Biochemist: The target is a DUF1127 domain-containing protein from Rhodobacterales: MAITRSNSGLDAVFDAGRTFFNQKMDHMRRAQAKRRVYRATYHEFSVLTDRDLKDLGIPRSNIKRLAMEAAYGC

The starting nanobody, numbered sequentially, is: QVQLVESGGGLVQAGGSLRLSCAASGSDFSIHLWGWYRQAPGKQRELVAAINAFGVAFYADSVKGRFTLSRDNAKNTVYLQMNSLKPEDTAVYYCNVEDTDRYWGQGTQVTVSS

This is the structural model for those sequences.
Amino acid sequence: MAITRSNSGLDAVFDAGRTFFNQKMDHMRRAQAKRRVYRATYHEFSVLTDRDLKDLGIPRSNIKRLAMEAAYGC
Amino acid sequence: QVQLVESGGGLVQAGGSLRLSCAASGSDFSIHLWGWYRQAPGKQRELVAAINAFGVAFYADSVKGRFTLSRDNAKNTVYLQMNSLKPEDTAVYYCNVEDTDRYWGQGTQVTVSS
Repeated sequence: MAITRSNSGLDAVFDAGRTFFNQKMDHMRRAQAKRRVYRATYHEFSVLTDRDLKDLGIPRSNIKRLAMEAAYGC
Repeated sequence: QVQLVESGGGLVQAGGSLRLSCAASGSDFSIHLWGWYRQAPGKQRELVAAINAFGVAFYADSVKGRFTLSRDNAKNTVYLQMNSLKPEDTAVYYCNVEDTDRYWGQGTQVTVSS
């Protein structure tokens, strides 16, 4: 009887490659999610009235910095 | 027809806590900026807290560290937890969604006694 090598070795290679791909895709998804937060925060504050921004203590010149902080923590 | 309903106000001693709720119906506002405003007698309405679609909240300096804004998109509702309340927090509180400037509900009265 011939010993037929199962797909176990090939499955391990595919599993390792799928794991690396999924890790890379997850990193890109998190980066995209952060960019969505940045753009949404920037837009939403940009359309607030000057009175609303004053009430929150936010100069219009600071909207970019606040959107960066909201999205990236920095 | 869009409706915003504020609730949770009341009379509380200084240092106390209240939790306000704002439930929306008639449309899905899960992608919108929500705000809590307040108006004390003889004063202009002021924006005290806002929260975006991603749960990032912003606060007026006068309420930072004491108020916490959160949202529950499944219930189309936002919550304002107000801690360490002061007499100067006494006001009618209104919620609003960014694109419904025209529609202000009756609000909910918050009264903080010394």

Structural biologist: Every structure and outcome here comes from computational prediction, with nothing measured at the bench.

Biochemist: What does V56F do in the binder's CDR2?

Structural biologist: Val56 has no assignable contacts, since the starting design lacks a reliable pose. The mutation is predicted to be neutral. The new ring rests on target Ala70, apparently to little advantage, and the starting design remains the reference.

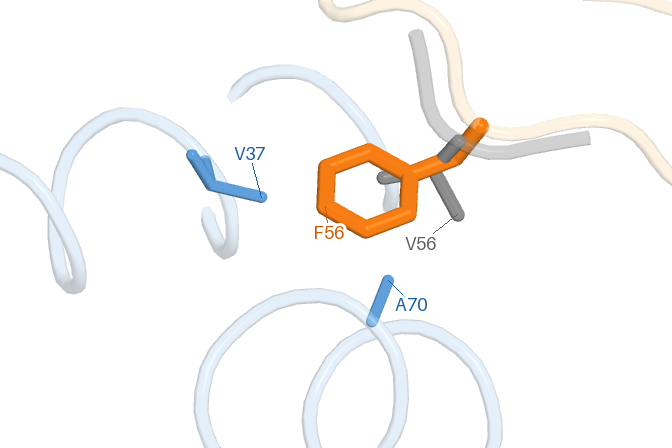
V56F near target Val37 and Ala70, with the old side chain gray, the new one orange and target residues blue. Here and below, any dashes link polar atoms that lie close in one sampled model; the description keeps to bonds found in a majority of the models.

Biochemist: And L33I, in CDR1?

Structural biologist: Leu33's partners are likewise unknown. The prediction is neutral again. Moving the side chain's branch point leaves the docking unresolved.

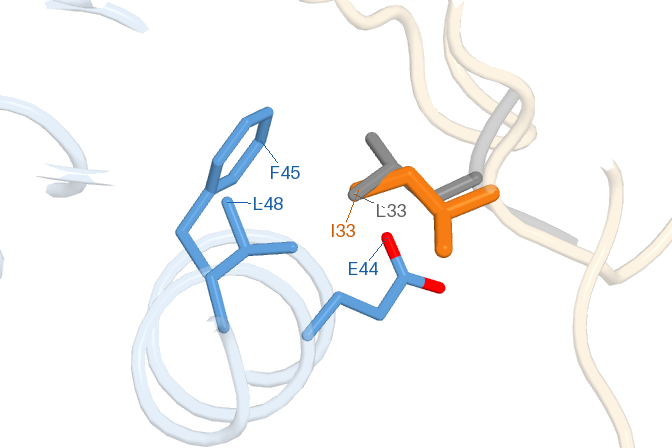
L33I beside target Glu44, Phe45 and Leu48.

Biochemist: What about F58E, replacing a CDR2 aromatic with an acid?

Structural biologist: Phe58 has no established contacts at this stage. The change is predicted to be deleterious. Losing hydrophobic surface could be responsible, but the pose is too uncertain to say.

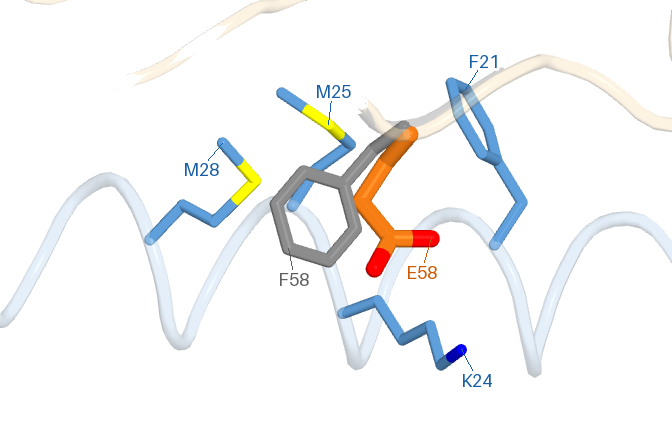
F58E near target Phe21, Lys24, Met25 and Met28, with the old binder overlaid on the new pose.

Biochemist: How does L33T+Y59D fare?

Structural biologist: Neither Leu33 nor CDR2's Tyr59 has a known partner. Together the mutations are predicted to be deleterious. Both make the binder more polar, but no dependable pose emerges and their effects cannot be separated.

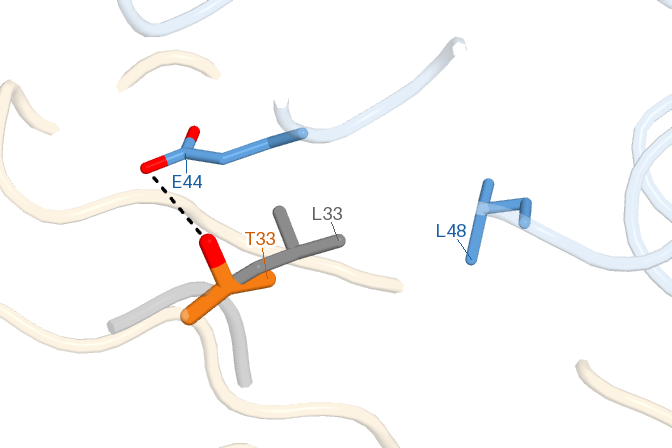
L33T with target Glu44 and Leu48.

Biochemist: Does N52D, in CDR2, change anything?

Structural biologist: Asn52's contacts are undefined too. A deleterious effect is predicted. The docking stays uncertain, so repulsion between the new carboxylate and an acidic target residue is only a guess.

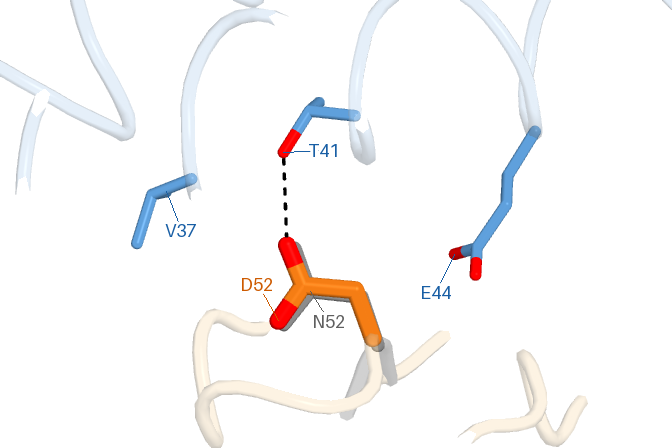
N52D near target Val37, Thr41 and Glu44.

Biochemist: What happens with A53S+T100K, in CDR2 and CDR3?

Structural biologist: Ala53 and Thr100 cannot be placed against the target beforehand. The pair is predicted to be strongly beneficial and becomes the reference. Ser53 grazes target Ala40 and Glu44, while Lys100 finds no consistent partner. A hydroxyl may suit that helical, acidic spot, though neither mutation can take sole credit.

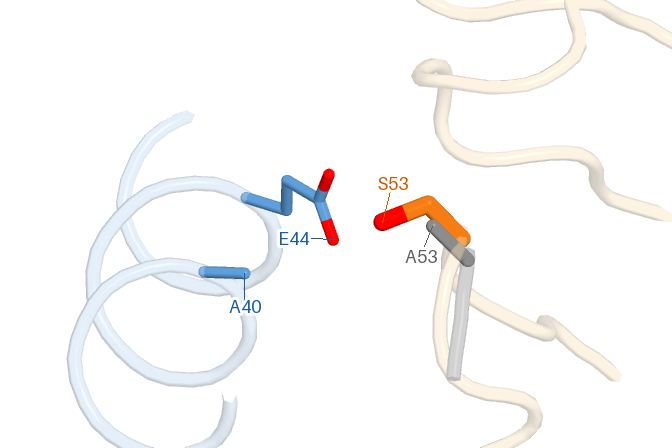
A53S beside target Ala40 and Glu44.

Biochemist: From that reference, what does A50I do?

Structural biologist: Ala50, in CDR2, sits against target Phe45. Enlarging it is predicted to be deleterious, so the reference stands. Ile50 keeps Phe45 and reaches target Leu56, and binder Leu47 gains target Asp55. However, binder Leu33 loses target Phe45 and Leu48, suggesting that the added bulk displaces useful packing.

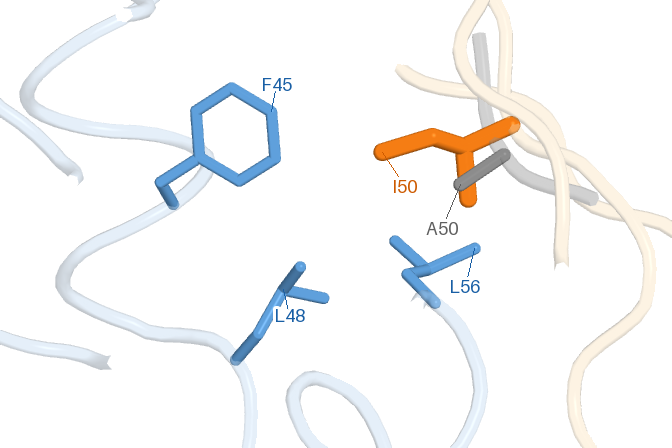
A50I among target Phe45, Leu48 and Leu56.

Biochemist: And W34M, in CDR1?

Structural biologist: Trp34 has no persistent contact with the target. The mutation is predicted to be beneficial and is carried forward. Met34 makes no lasting contact either, but binder Gln44 now meets target Arg51, and Ser53 gains a backbone hydrogen bond to target Glu44. The effect is presumably indirect, perhaps through how the loops sit.

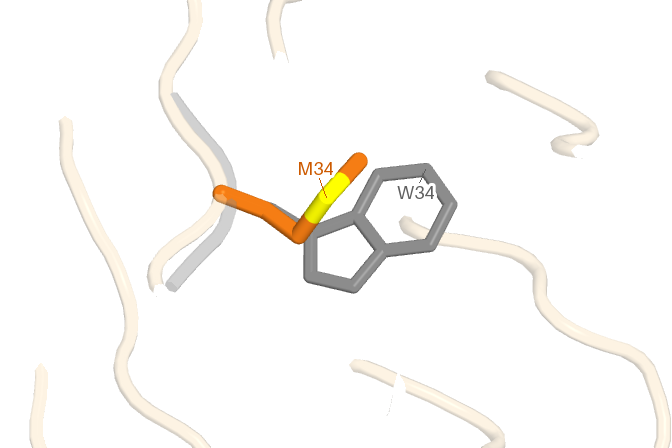
W34M, with no target residue close enough to draw.

Biochemist: What comes of S53A+Y59W?

Structural biologist: Ser53 makes side-chain and backbone hydrogen bonds to target Glu44, while Tyr59 brushes target Leu56. This combination is predicted to be strongly deleterious. Ala53 disengages, and Trp59 still only brushes Leu56. Binder Asn52 gains a hydrogen bond to Glu44 but loses target Phe45, and binder Gln44 leaves target Arg51. Losing the hydroxyl is a plausible cause, though the tryptophan may contribute.

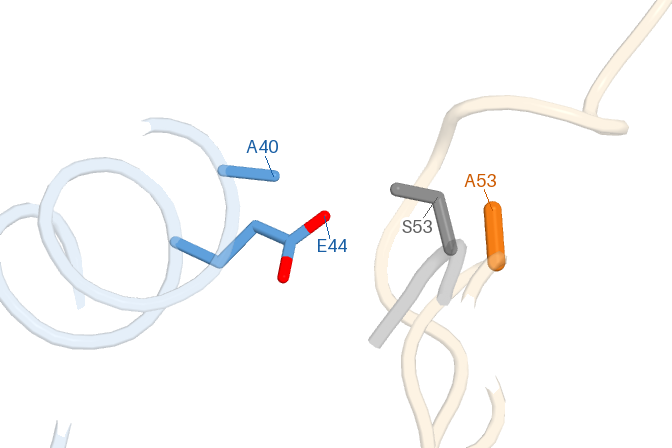
S53A next to target Ala40 and Glu44.

Biochemist: How about two conservative mutations, V56I+D99E?

Structural biologist: Val56 lies against target Ala70, and Asp99, in CDR3, has no regular partner. The predicted effect is strongly deleterious. Ile56 retains Ala70 and Glu99 stays unengaged, but binder Asn52 loses target Phe45. The extra carbon at position 56 might shift CDR2, although the glutamate cannot be excluded.

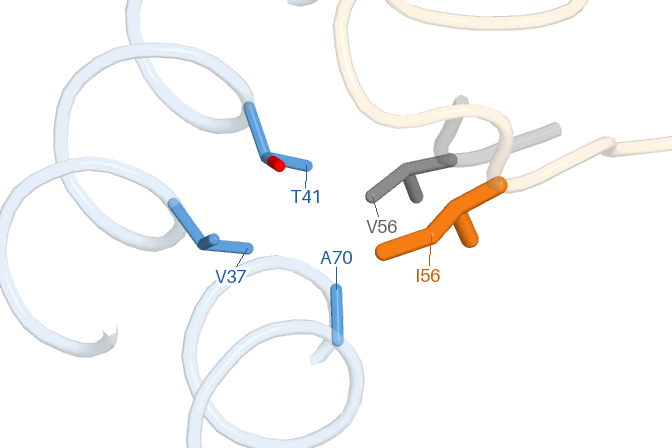
V56I with target Val37, Thr41 and Ala70.

Biochemist: What does H32K do in CDR1?

Structural biologist: His32 only skims target Glu44. Lysine is predicted to be beneficial, giving a new reference. Lys32 packs against Glu44, and binder Asn52 now does too. A long, positive side chain probably suits this acid, although no salt bridge is modelled.

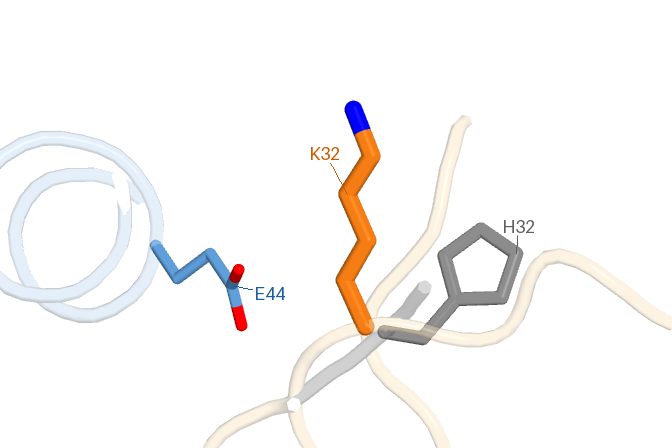
H32K beside target Glu44.

Biochemist: And F58L?

Structural biologist: Phe58 now nestles against target Phe45, Ile58 and Leu66. The swap is predicted to be neutral, leaving the reference unchanged. Leu58 keeps those partners and adds target Leu56. Binder Val56 gains target Phe45, while binder Leu47 loses target Leu48. Given the earlier glutamate result, hydrophobicity seems to matter more here than aromaticity.

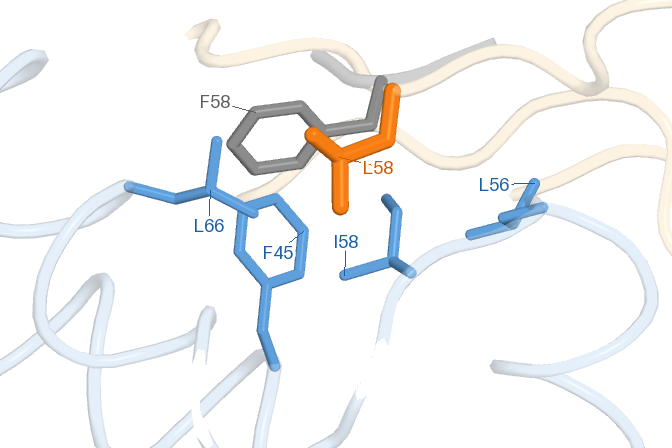
F58L among target Phe45, Leu56, Ile58 and Leu66.

Biochemist: What about F29S, which removes a CDR1 ring?

Structural biologist: Phe29 forms no stable target contact. The trial comes out neutral in the prediction and is not retained. Ser29 is equally uninvolved, so the position probably lies outside the interface.

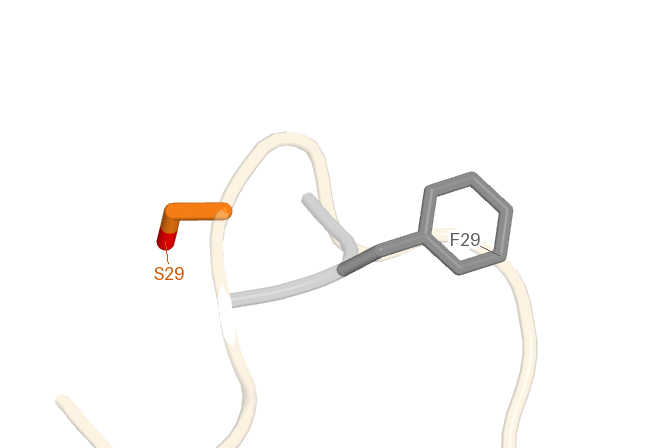
F29S, with no target residue within drawing range.

Biochemist: How does V56Q fare?

Structural biologist: In this reference, Val56 touches target Thr41 and Ala70. Glutamine is predicted to be strongly deleterious. It keeps only Ala70, and binder Lys32, Leu33 and Leu47 lose target Glu44, Phe45 and Leu48, respectively. Binder Glu46 also approaches the like-charged target Asp55. A longer, polar side chain may unseat this pose; phenylalanine was tolerated, but before any pose had settled.

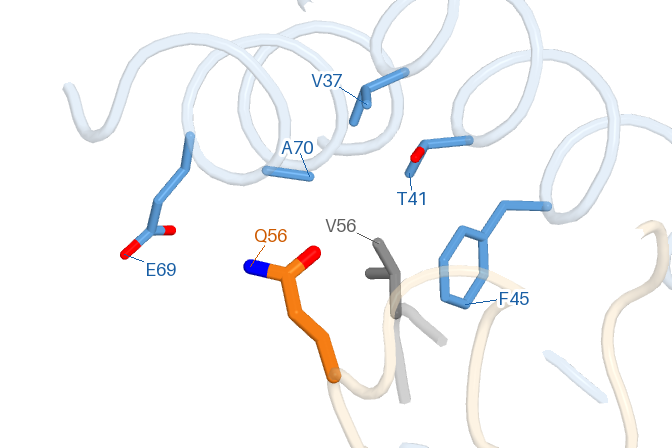
V56Q near target Val37, Thr41, Phe45, Glu69 and Ala70.

Biochemist: What happens with S53G+V56I?

Structural biologist: Ser53 hydrogen-bonds to target Glu44, and Val56 contacts target Thr41 and Ala70. A strongly deleterious outcome is predicted. Gly53 loses its hold, and Ile56 hardly reaches Ala70. Binder Lys32, Leu47 and Asn52 lose target Glu44, Leu48 and Phe45, respectively, while binder Glu46 nears target Asp55. Either mutation could be responsible, since both positions also changed in earlier unfavorable pairs.

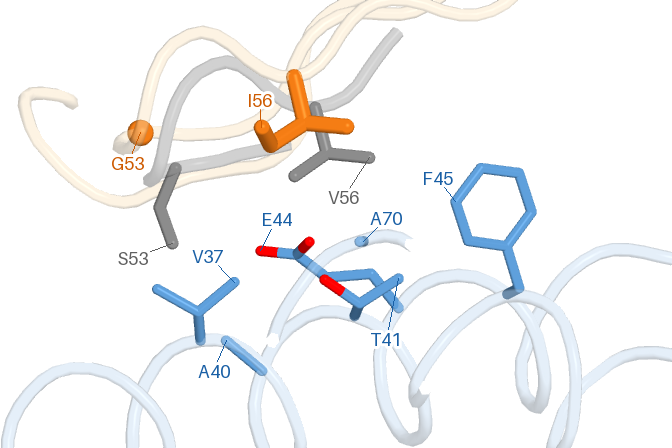
S53G+V56I with target Val37, Ala40, Thr41, Glu44, Phe45 and Ala70.

Biochemist: And F29S+F58L together?

Structural biologist: Phe29 has no lasting partner, whereas Phe58 contacts target Phe45, Ile58 and Leu66. Like each mutation alone, the pair is predicted to be neutral. Ser29 stays unengaged, and Leu58 again adds target Leu56. Binder Val56 gains target Phe45, but binder Glu46 approaches target Asp55, so small gains and costs may cancel.

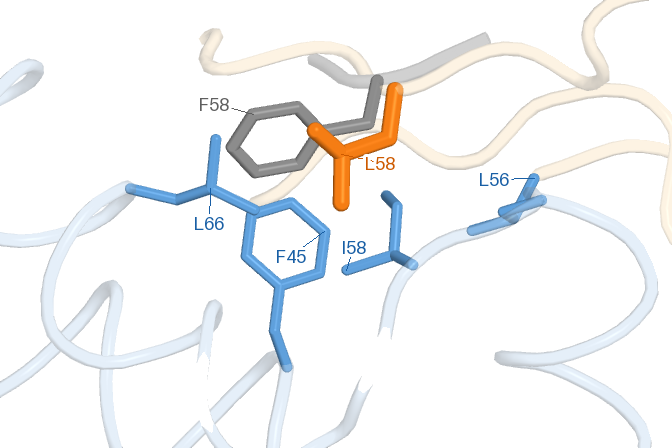
F58L against target Phe45, Leu56, Ile58 and Leu66.

Biochemist: Which design is best overall?

Structural biologist: The reference carrying H32K+W34M+A53S+T100K, which has a confidently modelled interface and is predicted to be a large improvement on the start: QVQLVESGGGLVQAGGSLRLSCAASGSDFSIKLMGWYRQAPGKQRELVAAINSFGVAFYADSVKGRFTLSRDNAKNTVYLQMNSLKPEDTAVYYCNVEDKDRYWGQGTQVTVSS

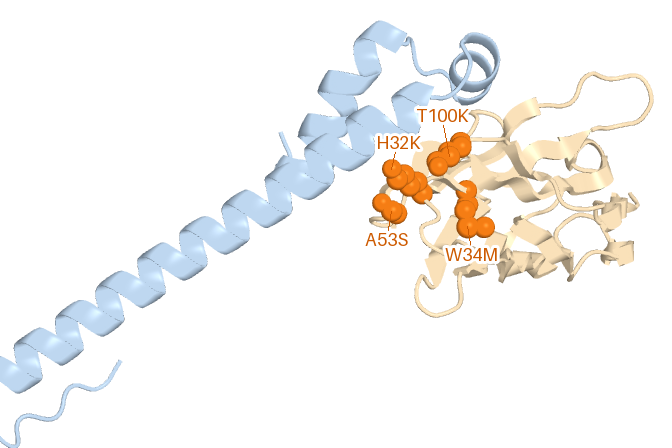
The final complex, with the target pale blue, the binder pale orange and side chains differing from the start as orange spheres.

Biochemist: So what does this target want from a binder?

Structural biologist: The predictions favor hydrophobic packing with polar partners around it. Binder Leu33, Leu47 and Phe58 together cover target Phe45, Leu48, Leu56, Ile58 and Leu66, and leucine also serves at binder position 58. Binder Phe54 lies against target Arg36, Val37 and Ala40, while compact Val56 fits against target Thr41 and Ala70.

Target Glu44 is best met by a hydroxyl at binder position 53 and lysine at 32, with neutral Asn52 alongside, hydrogen-bonding to target Thr41. Target Asp52 takes a hydrogen bond from framework Tyr37 and a salt bridge from CDR3 Arg102, although binder Glu98 brings a like charge close. Binder Gln44 hydrogen-bonds to target Arg51, and Leu47 makes a backbone hydrogen bond to target Asp55. Without touching the target, methionine is preferred to tryptophan at binder position 34.

On the binder, the predictions argue against extra bulk at 50, glutamine at 56 and, from trials without a reliable pose, acids at 52 or 58. Isoleucine at 56 and removal of the Ser53 hydroxyl also look worth avoiding, though both appear only in paired mutations.